Target, a PIN domain-containing protein from Hyphomicrobiales: MRLLLDTHVAIWTLTAPSRVAPHVFESIGDADNTVLVSAVAVWEIAIKHRLGRPDGPPFSGNEAIGHFQTAGFSLLDVTAGHAAMVERLPPIHADPFDRLMLAQAIMENLQLVTYDRHLARYDVALLTWS

Starting binder, a nanobody: QVQLVESGGGLVQAGGSLRLSCAVSGRIFSRLWMGWFRQAPGKEREFVATIRWGGDDTLYADSVKGRFTISRDTAKNMVFLQMNSLKIEDTALYYCAVARTFLPSLLTRPEYYAYWGQGTQVTVSS

Co-folded model of the target and the binder:
């Protein structure tokens, strides 16, 4: 399978694995699966880490790149095609990070791994446990 | 699920060697790590060594570097700890476990491991 981790799942897999259900964590750990983290997730980490909130990411965007690569995850670049696809998404919610990752998952035929069951309202393949 | 059984412990003289084995019942995924920890009476569990199941990446506690070697055999579903130049302070109950993290800086922390075995006793005498 080809899995795209949303930002929260990518962070939790590294720092708070108890928040990820065992069957999801095992899928991420299986090298038969390609595990992708979007540049959008790195961008979100960088913004939130600089804000310094107590519940924010515990590492910088640059540190996140290193951690994801060491974990054996691949980084997914954002293309102009990905950005343009956002316009075709139904106007269900406003979070621009989520909408761009949804566009990537649809265009690249990826299974989006998320805790947010509300993303099921989009026509996208999901792996969730919420 | 995963079950772990340690073996190979025993009584050995200081300077001697032992090889510990950890038999894995169940599936360990390639990106996950397997670790050895030890616990002396009245002390907390202490990190010894860890190895990535799908590769040869390893990490050792400073106290065992150069004396202990962790290895694994994915075909036999086993993890090993070769312990050489044993010291009295190596006396402990030795456990194997599966890491529940991909972040290297957390691999030395026992709270990020699961499926602990029951342990095998290593006693080093003078």
């Amino acid at each position: 399978m080809r899995l795209l981790l949303d930002t929260h799942v990518a962070i939790w897999t590294l720092t708070a694995p108890s928040r990820v259900a065992p069957h999801v964590f095992e899928s991420i750990g299986d090298a038969d699966n390609t595990v992708l983290v979007s540049a959008v997730a790195v961008w979100e980490i960088a913004i939130k880490h600089r804000l310094g909130r107590p519940d924010g990411p515990p590492f910088s965007g640059n540190e996140a790149i290193g951690h994801f690569q060491t974990a054996g995850f691949s980084l997914l670049d954002v293309t102009a095609g990905h950005a343009a696809m956002v316009e075709r998404l139904p106007p269900i919610h406003a979070d621009p990070f989520d909408r761009l990752m949804l566009a990537q998952a649809i265009m690249e035929n990826l299974q989006l791994v998320t805790y947010d069951r509300h993303l099921a309202r989009y026509d996208v393949a999901l792996l969730t446990w919420s | 699920q995963v079950q772990l059984v340690e073996s190979g412990g025993g009584l050995v003289q200081a300077g001697g060697s032992l090889r510990l084995s950890c038999a894995v019942s169940g599936r360990i995924f390639s990106r996950l790590w397997m670790g050895w920890f030890r616990q002396a009476p009245g002390k907390e569990r202490e990190f010894v060594a860890t190895i990535r199941w799908g590769g040869d990446d390893t990490l050792y506690a400073d106290s065992v570097k150069g004396r202990f070697t962790i290895s694994r055999d994915t075909a036999k579903n086993m993890v090993f700890l070769q312990m050489n130049s044993l010291k009295i302070e190596d006396t402990a109950l030795y456990y194997c476990a599966v890491a529940r993290t991909f972040l290297p800086s957390l691999l030395t922390r026992p709270e990020y491991y699961a499926y602990w075995g029951q342990g095998t006793q290593v006693t080093v005498s003078s």

The site spans helical target residues, including Thr13, Leu14, Phe25, Gly29 and Thr70, plus nearby loop and strand residues. The binder reaches it mainly through its CDR1 and CDR3 loops. Numbering is sequential along each chain, not by an antibody scheme. All structures and outcomes here are computed, not measured.

## Mutant 1

Problem: Binder Phe102, in CDR3, nestles among target Thr13, Phe25, Ile28, Gly29, Ala71 and Phe73. What does Phe102Tyr do?

Solution: Predicted affinity rises, and this becomes the best design so far. Tyrosine keeps the packing and adds hydrogen bonds to the backbone of target Phe25 and Gly29, probably through its hydroxyl. Its own backbone also bonds to that of target Thr13.

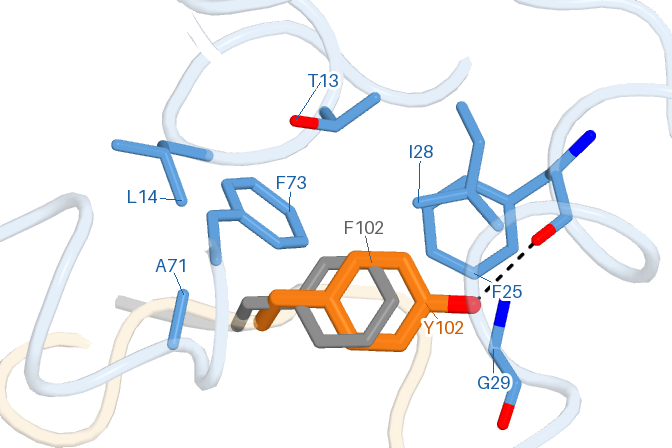
Phe102Tyr (old side chain gray, new orange) with target Thr13, Phe25, Gly29 and Phe73 (blue). Only one of the repeated predictions is pictured each time, with dashes for its possible hydrogen bonds; a bond that most other predictions lack is treated as absent in the text.

## Mutant 2

Problem: Binder Tyr102 now both packs and hydrogen-bonds in that pocket. How does Tyr102Trp compare?

Solution: It is far inferior by the score and yields no reliable binding pose. The double ring may be too bulky, and it lacks the hydroxyl.

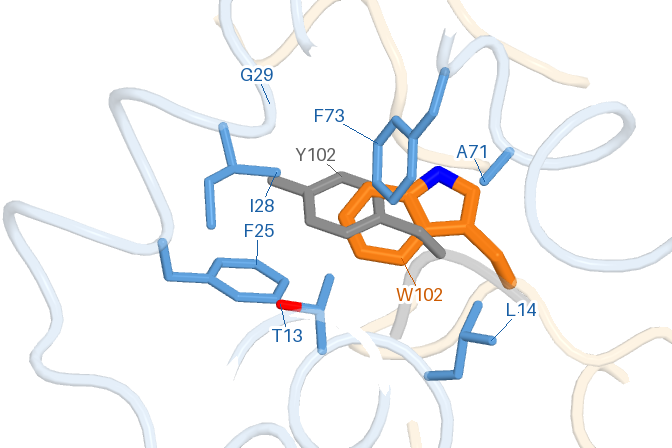
Tyr102Trp with target Thr13, Phe25, Ile28 and Phe73.

## Mutant 3

Problem: Binder Pro104, in CDR3, rests on target Thr70. What follows from Pro104Ile?

Solution: The swap is predicted to be helpful and is kept. Isoleucine still touches Thr70, while binder Arg52 gains a hydrogen bond to that residue's backbone and binder Arg31 packs against target Gly72 and Phe73. Some contacts disappear, including binder Tyr102's with target Ala71. Removing proline's constraint may let the loop settle differently.

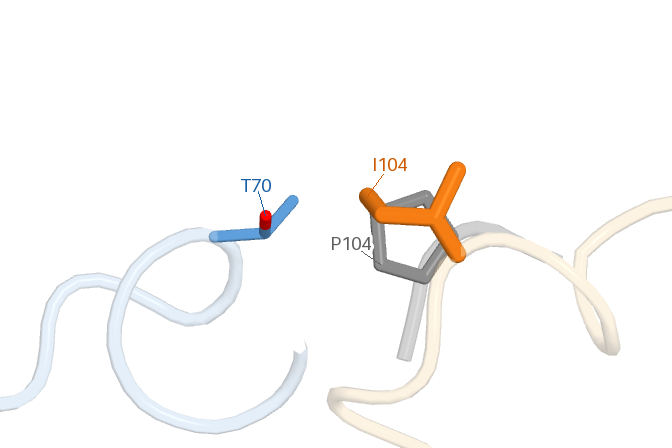
Pro104Ile with target Thr70.

## Mutant 4

Problem: With Ile104 present, binder Tyr102 still bonds to the backbone of target Thr13, Phe25 and Gly29. How does Tyr102Trp fare in this setting?

Solution: Predicted affinity falls sharply. Tryptophan occupies the pocket this time but makes none of those bonds, and binder Arg100 loses its bonds to target Pro17 and Val20. Packing alone apparently cannot compensate.

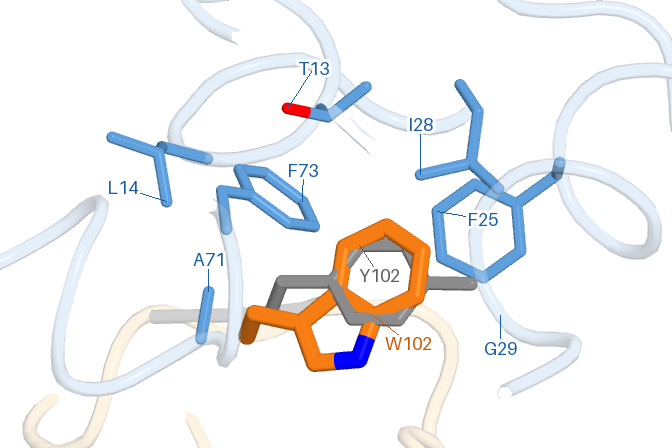
Tyr102Trp with target Phe25, Gly29, Ala71 and Phe73.

## Mutant 5

Problem: Binder Leu32 (CDR1) and Arg100 (CDR3) both touch target Phe25, and Arg100 bonds to the backbone of target Pro17 and Val20. What about Leu32Met + Arg100Trp?

Solution: The pair is superior by the score, and both swaps carry forward. Met32 stays on Phe25. Trp100 trades the hydrogen bonds for packing across target Pro17, Pro22, Phe25 and Glu26. A broad ring plausibly suits this largely nonpolar patch, but neither swap can be credited separately.

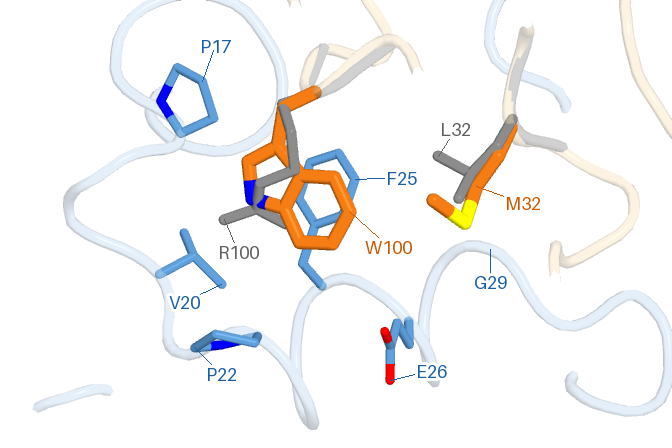
Leu32Met + Arg100Trp with target Pro17, Pro22, Phe25 and Glu26.

## Mutant 6

Problem: Binder Ser30, in CDR1, touches target Ala31 and makes a backbone-to-backbone hydrogen bond with target Gly29. What is the effect of Ser30Ile?

Solution: It is predicted to be very harmful. Both contacts survive, so they do not explain the drop.

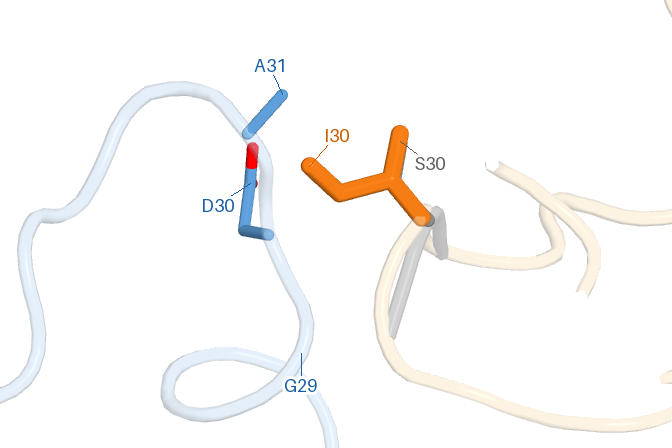
Ser30Ile with target Gly29, Asp30 and Ala31.

## Mutant 7

Problem: Starting again from binder Ser30, against target Gly29 and Ala31, what does Ser30Tyr do?

Solution: Predicted affinity is about level, and serine stays. The contacts are again unchanged. Since a large ring is tolerated, isoleucine's trouble may be its branching next to the backbone rather than its size.

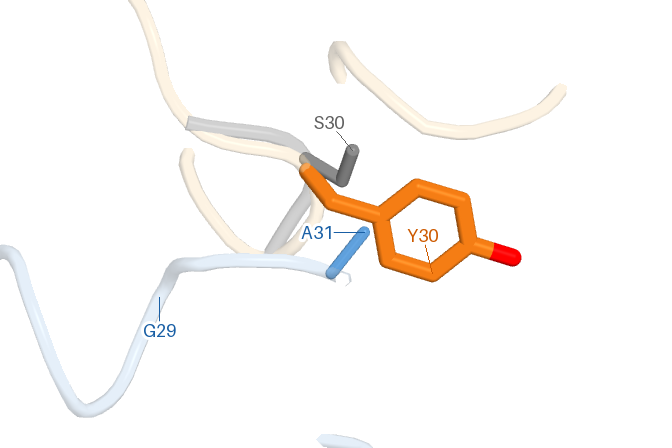
Ser30Tyr with target Gly29 and Ala31.

## Mutant 8

Problem: Binder Thr101, in CDR3, hydrogen-bonds to the backbone of target Leu14, while Tyr102 fills the pocket by target Phe25. How does Thr101Ile + Tyr102Ile perform?

Solution: This mutant is far inferior by the score, with no dependable placement on the target. Two hydroxyls and an aromatic ring vanish together, and either swap could be responsible.

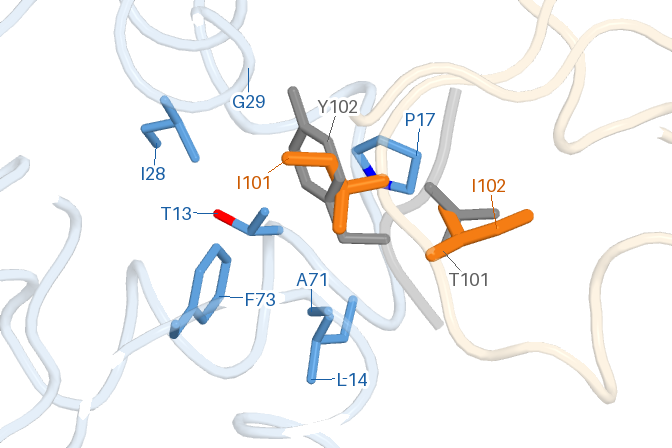
Thr101Ile + Tyr102Ile with target Thr13, Leu14, Ile28 and Phe73.

## Mutant 9

Problem: Binder Tyr102 packs against target Ile28 and Phe73 and bonds to the backbone of target Phe25 and Gly29. What happens with Tyr102Ser?

Solution: Predicted affinity plunges, and the binding pose becomes uncertain. Serine has a hydroxyl but is probably too short to deliver it to the same partners or fill the pocket.

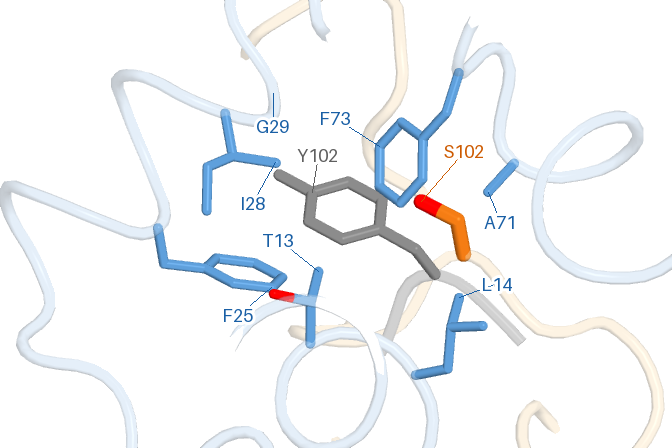
Tyr102Ser with target Phe25, Ile28, Gly29 and Phe73.

## Mutant 10

Problem: Binder Trp100 covers target Pro17, Pro22, Phe25 and Glu26. What does Trp100Gly change?

Solution: The swap is predicted to be harmful. Glycine only grazes Pro17 and Phe25, suggesting that the ring's coverage matters. This does not show whether tryptophan alone beats the original arginine.

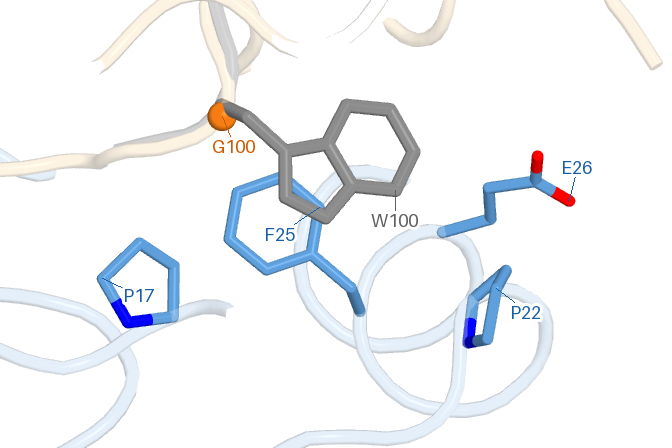
Trp100Gly with target Pro17, Pro22, Phe25 and Glu26.

## Mutant 11

Problem: Binder Thr101 bonds to the backbone of target Leu14. How does Thr101Asp compare?

Solution: It is far inferior by the score, and no convincing complex emerges. Threonine probably donates its bond to a backbone carbonyl, which charged aspartate cannot do. Burying that charge may add a further cost.

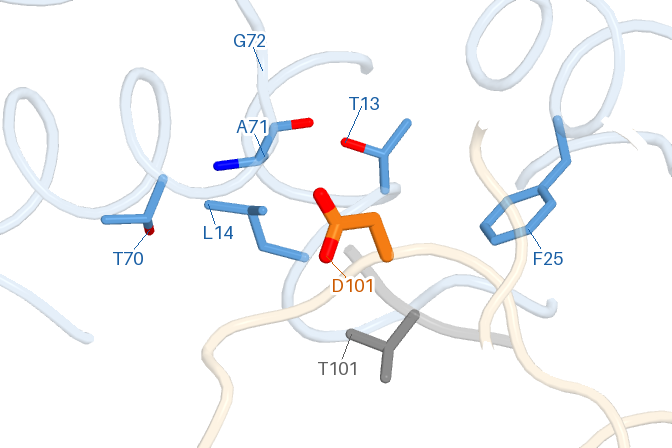
Thr101Asp, laid onto the earlier design's pose, with target Thr13, Leu14 and Phe25.

## Mutant 12

Problem: Binder Arg52, in CDR2, hydrogen-bonds to the backbone of target Thr70 and Ala71. What results from Arg52Phe?

Solution: Predicted affinity falls steeply, leaving no trustworthy pose. Arginine likely donates to exposed carbonyls at the end of a target helix, and phenylalanine's side chain has no donor to offer.

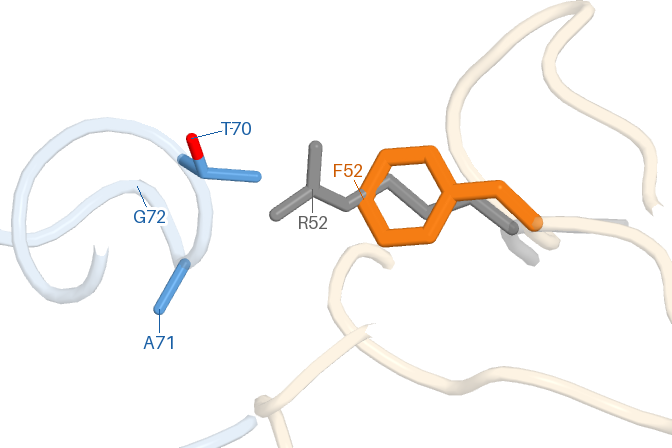
Arg52Phe with target Thr70, Ala71 and Gly72.

## Mutant 13

Problem: Binder Phe29 (CDR1) lies on target Glu26, Gly29 and Asp30. Binder Tyr112 (CDR3) touches target Pro17 and bonds to the backbone of target Thr15. What does Phe29Leu + Tyr112Trp do?

Solution: The combination is predicted to be very harmful, and its docking is unresolved. Losing the flat ring at 29, the hydroxyl at 112, or both could explain it.

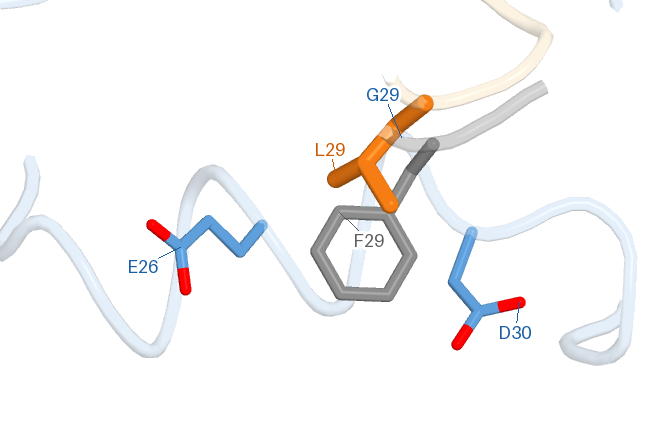
Phe29Leu with target Glu26, Gly29 and Asp30.

## Mutant 14

Problem: Binder Phe29 has acidic target neighbors, Glu26 and Asp30, on either side of target Gly29. How does Phe29Asn fare?

Solution: It is far inferior by the score, without a credible pose. Glycine leaves a flat spot on the target helix, which a ring probably covers better than a small polar group can.

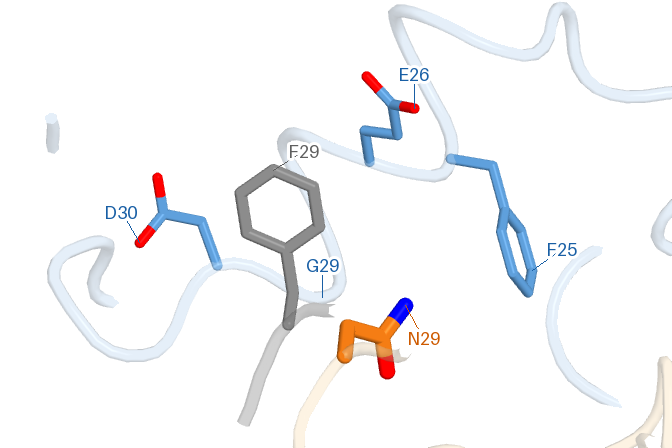
Phe29Asn with target Phe25, Glu26, Gly29 and Asp30.

## Mutant 15

Problem: Binder Ile104 sits against target Thr70. What is the effect of Ile104Leu?

Solution: The swap is predicted to be harmless but brings no clear gain, so isoleucine remains. Leucine makes the same contact, suggesting that the exact branching matters little here.

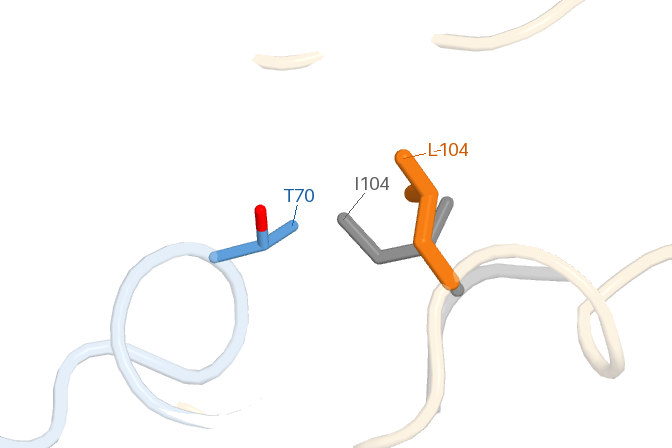
Ile104Leu with target Thr70.

## Mutant 16

Problem: Binder Phe29 covers target Glu26, Gly29 and Asp30, while binder Tyr102 packs and bonds in the pocket by target Phe25. What about Phe29Met + Tyr102Leu?

Solution: Predicted affinity falls a long way. Met29 keeps the same neighbors. Leu102 touches target Thr13, Phe25 and Phe73 but loses Ile28, Gly29 and the hydrogen bonds. That makes position 102 the likelier cause, though the swaps are not separated.

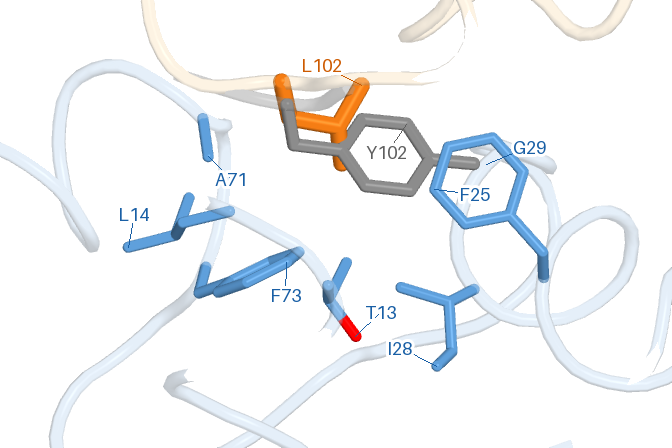
Tyr102Leu with target Thr13, Phe25, Ile28 and Phe73.

## What this target wants

The best design overall is mutant 5, carrying Leu32Met + Arg100Trp + Phe102Tyr + Pro104Ile. It is far superior to the start by the score, and its interface is predicted with confidence.

Final sequence: QVQLVESGGGLVQAGGSLRLSCAVSGRIFSRMWMGWFRQAPGKEREFVATIRWGGDDTLYADSVKGRFTISRDTAKNMVFLQMNSLKIEDTALYYCAVAWTYLISLLTRPEYYAYWGQGTQVTVSS

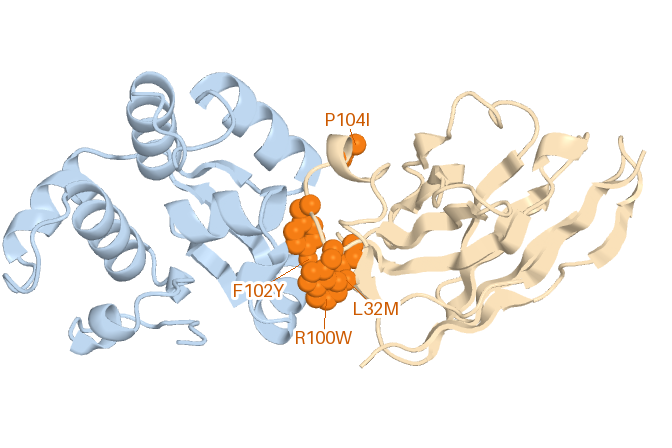
The final complex, with the target pale blue, the binder pale orange and the side chains that differ from the start as orange spheres.

The predictions favor a binder that covers the surface around target Phe25 and Gly29 with rings while hydrogen-bonding to the target's backbone. Tyrosine at binder position 102 does both. Trp100, adopted alongside Met32, covers the patch around target Pro17 and Pro22, and binder Phe29 lies over target Gly29. At binder position 104, isoleucine or leucine suits target Thr70.

They also favor keeping hydrogen-bonding side chains at binder Thr101 and Arg52, while binder position 30 accepts serine or tyrosine. Binder Arg31 and Leu103 contribute contacts but are untested, and Tyr112 is changed only in a pair.

In the binder, the predictions argue against tryptophan or serine at 102, glycine at 100, aspartate at 101, phenylalanine at 52, asparagine at 29 and isoleucine at 30.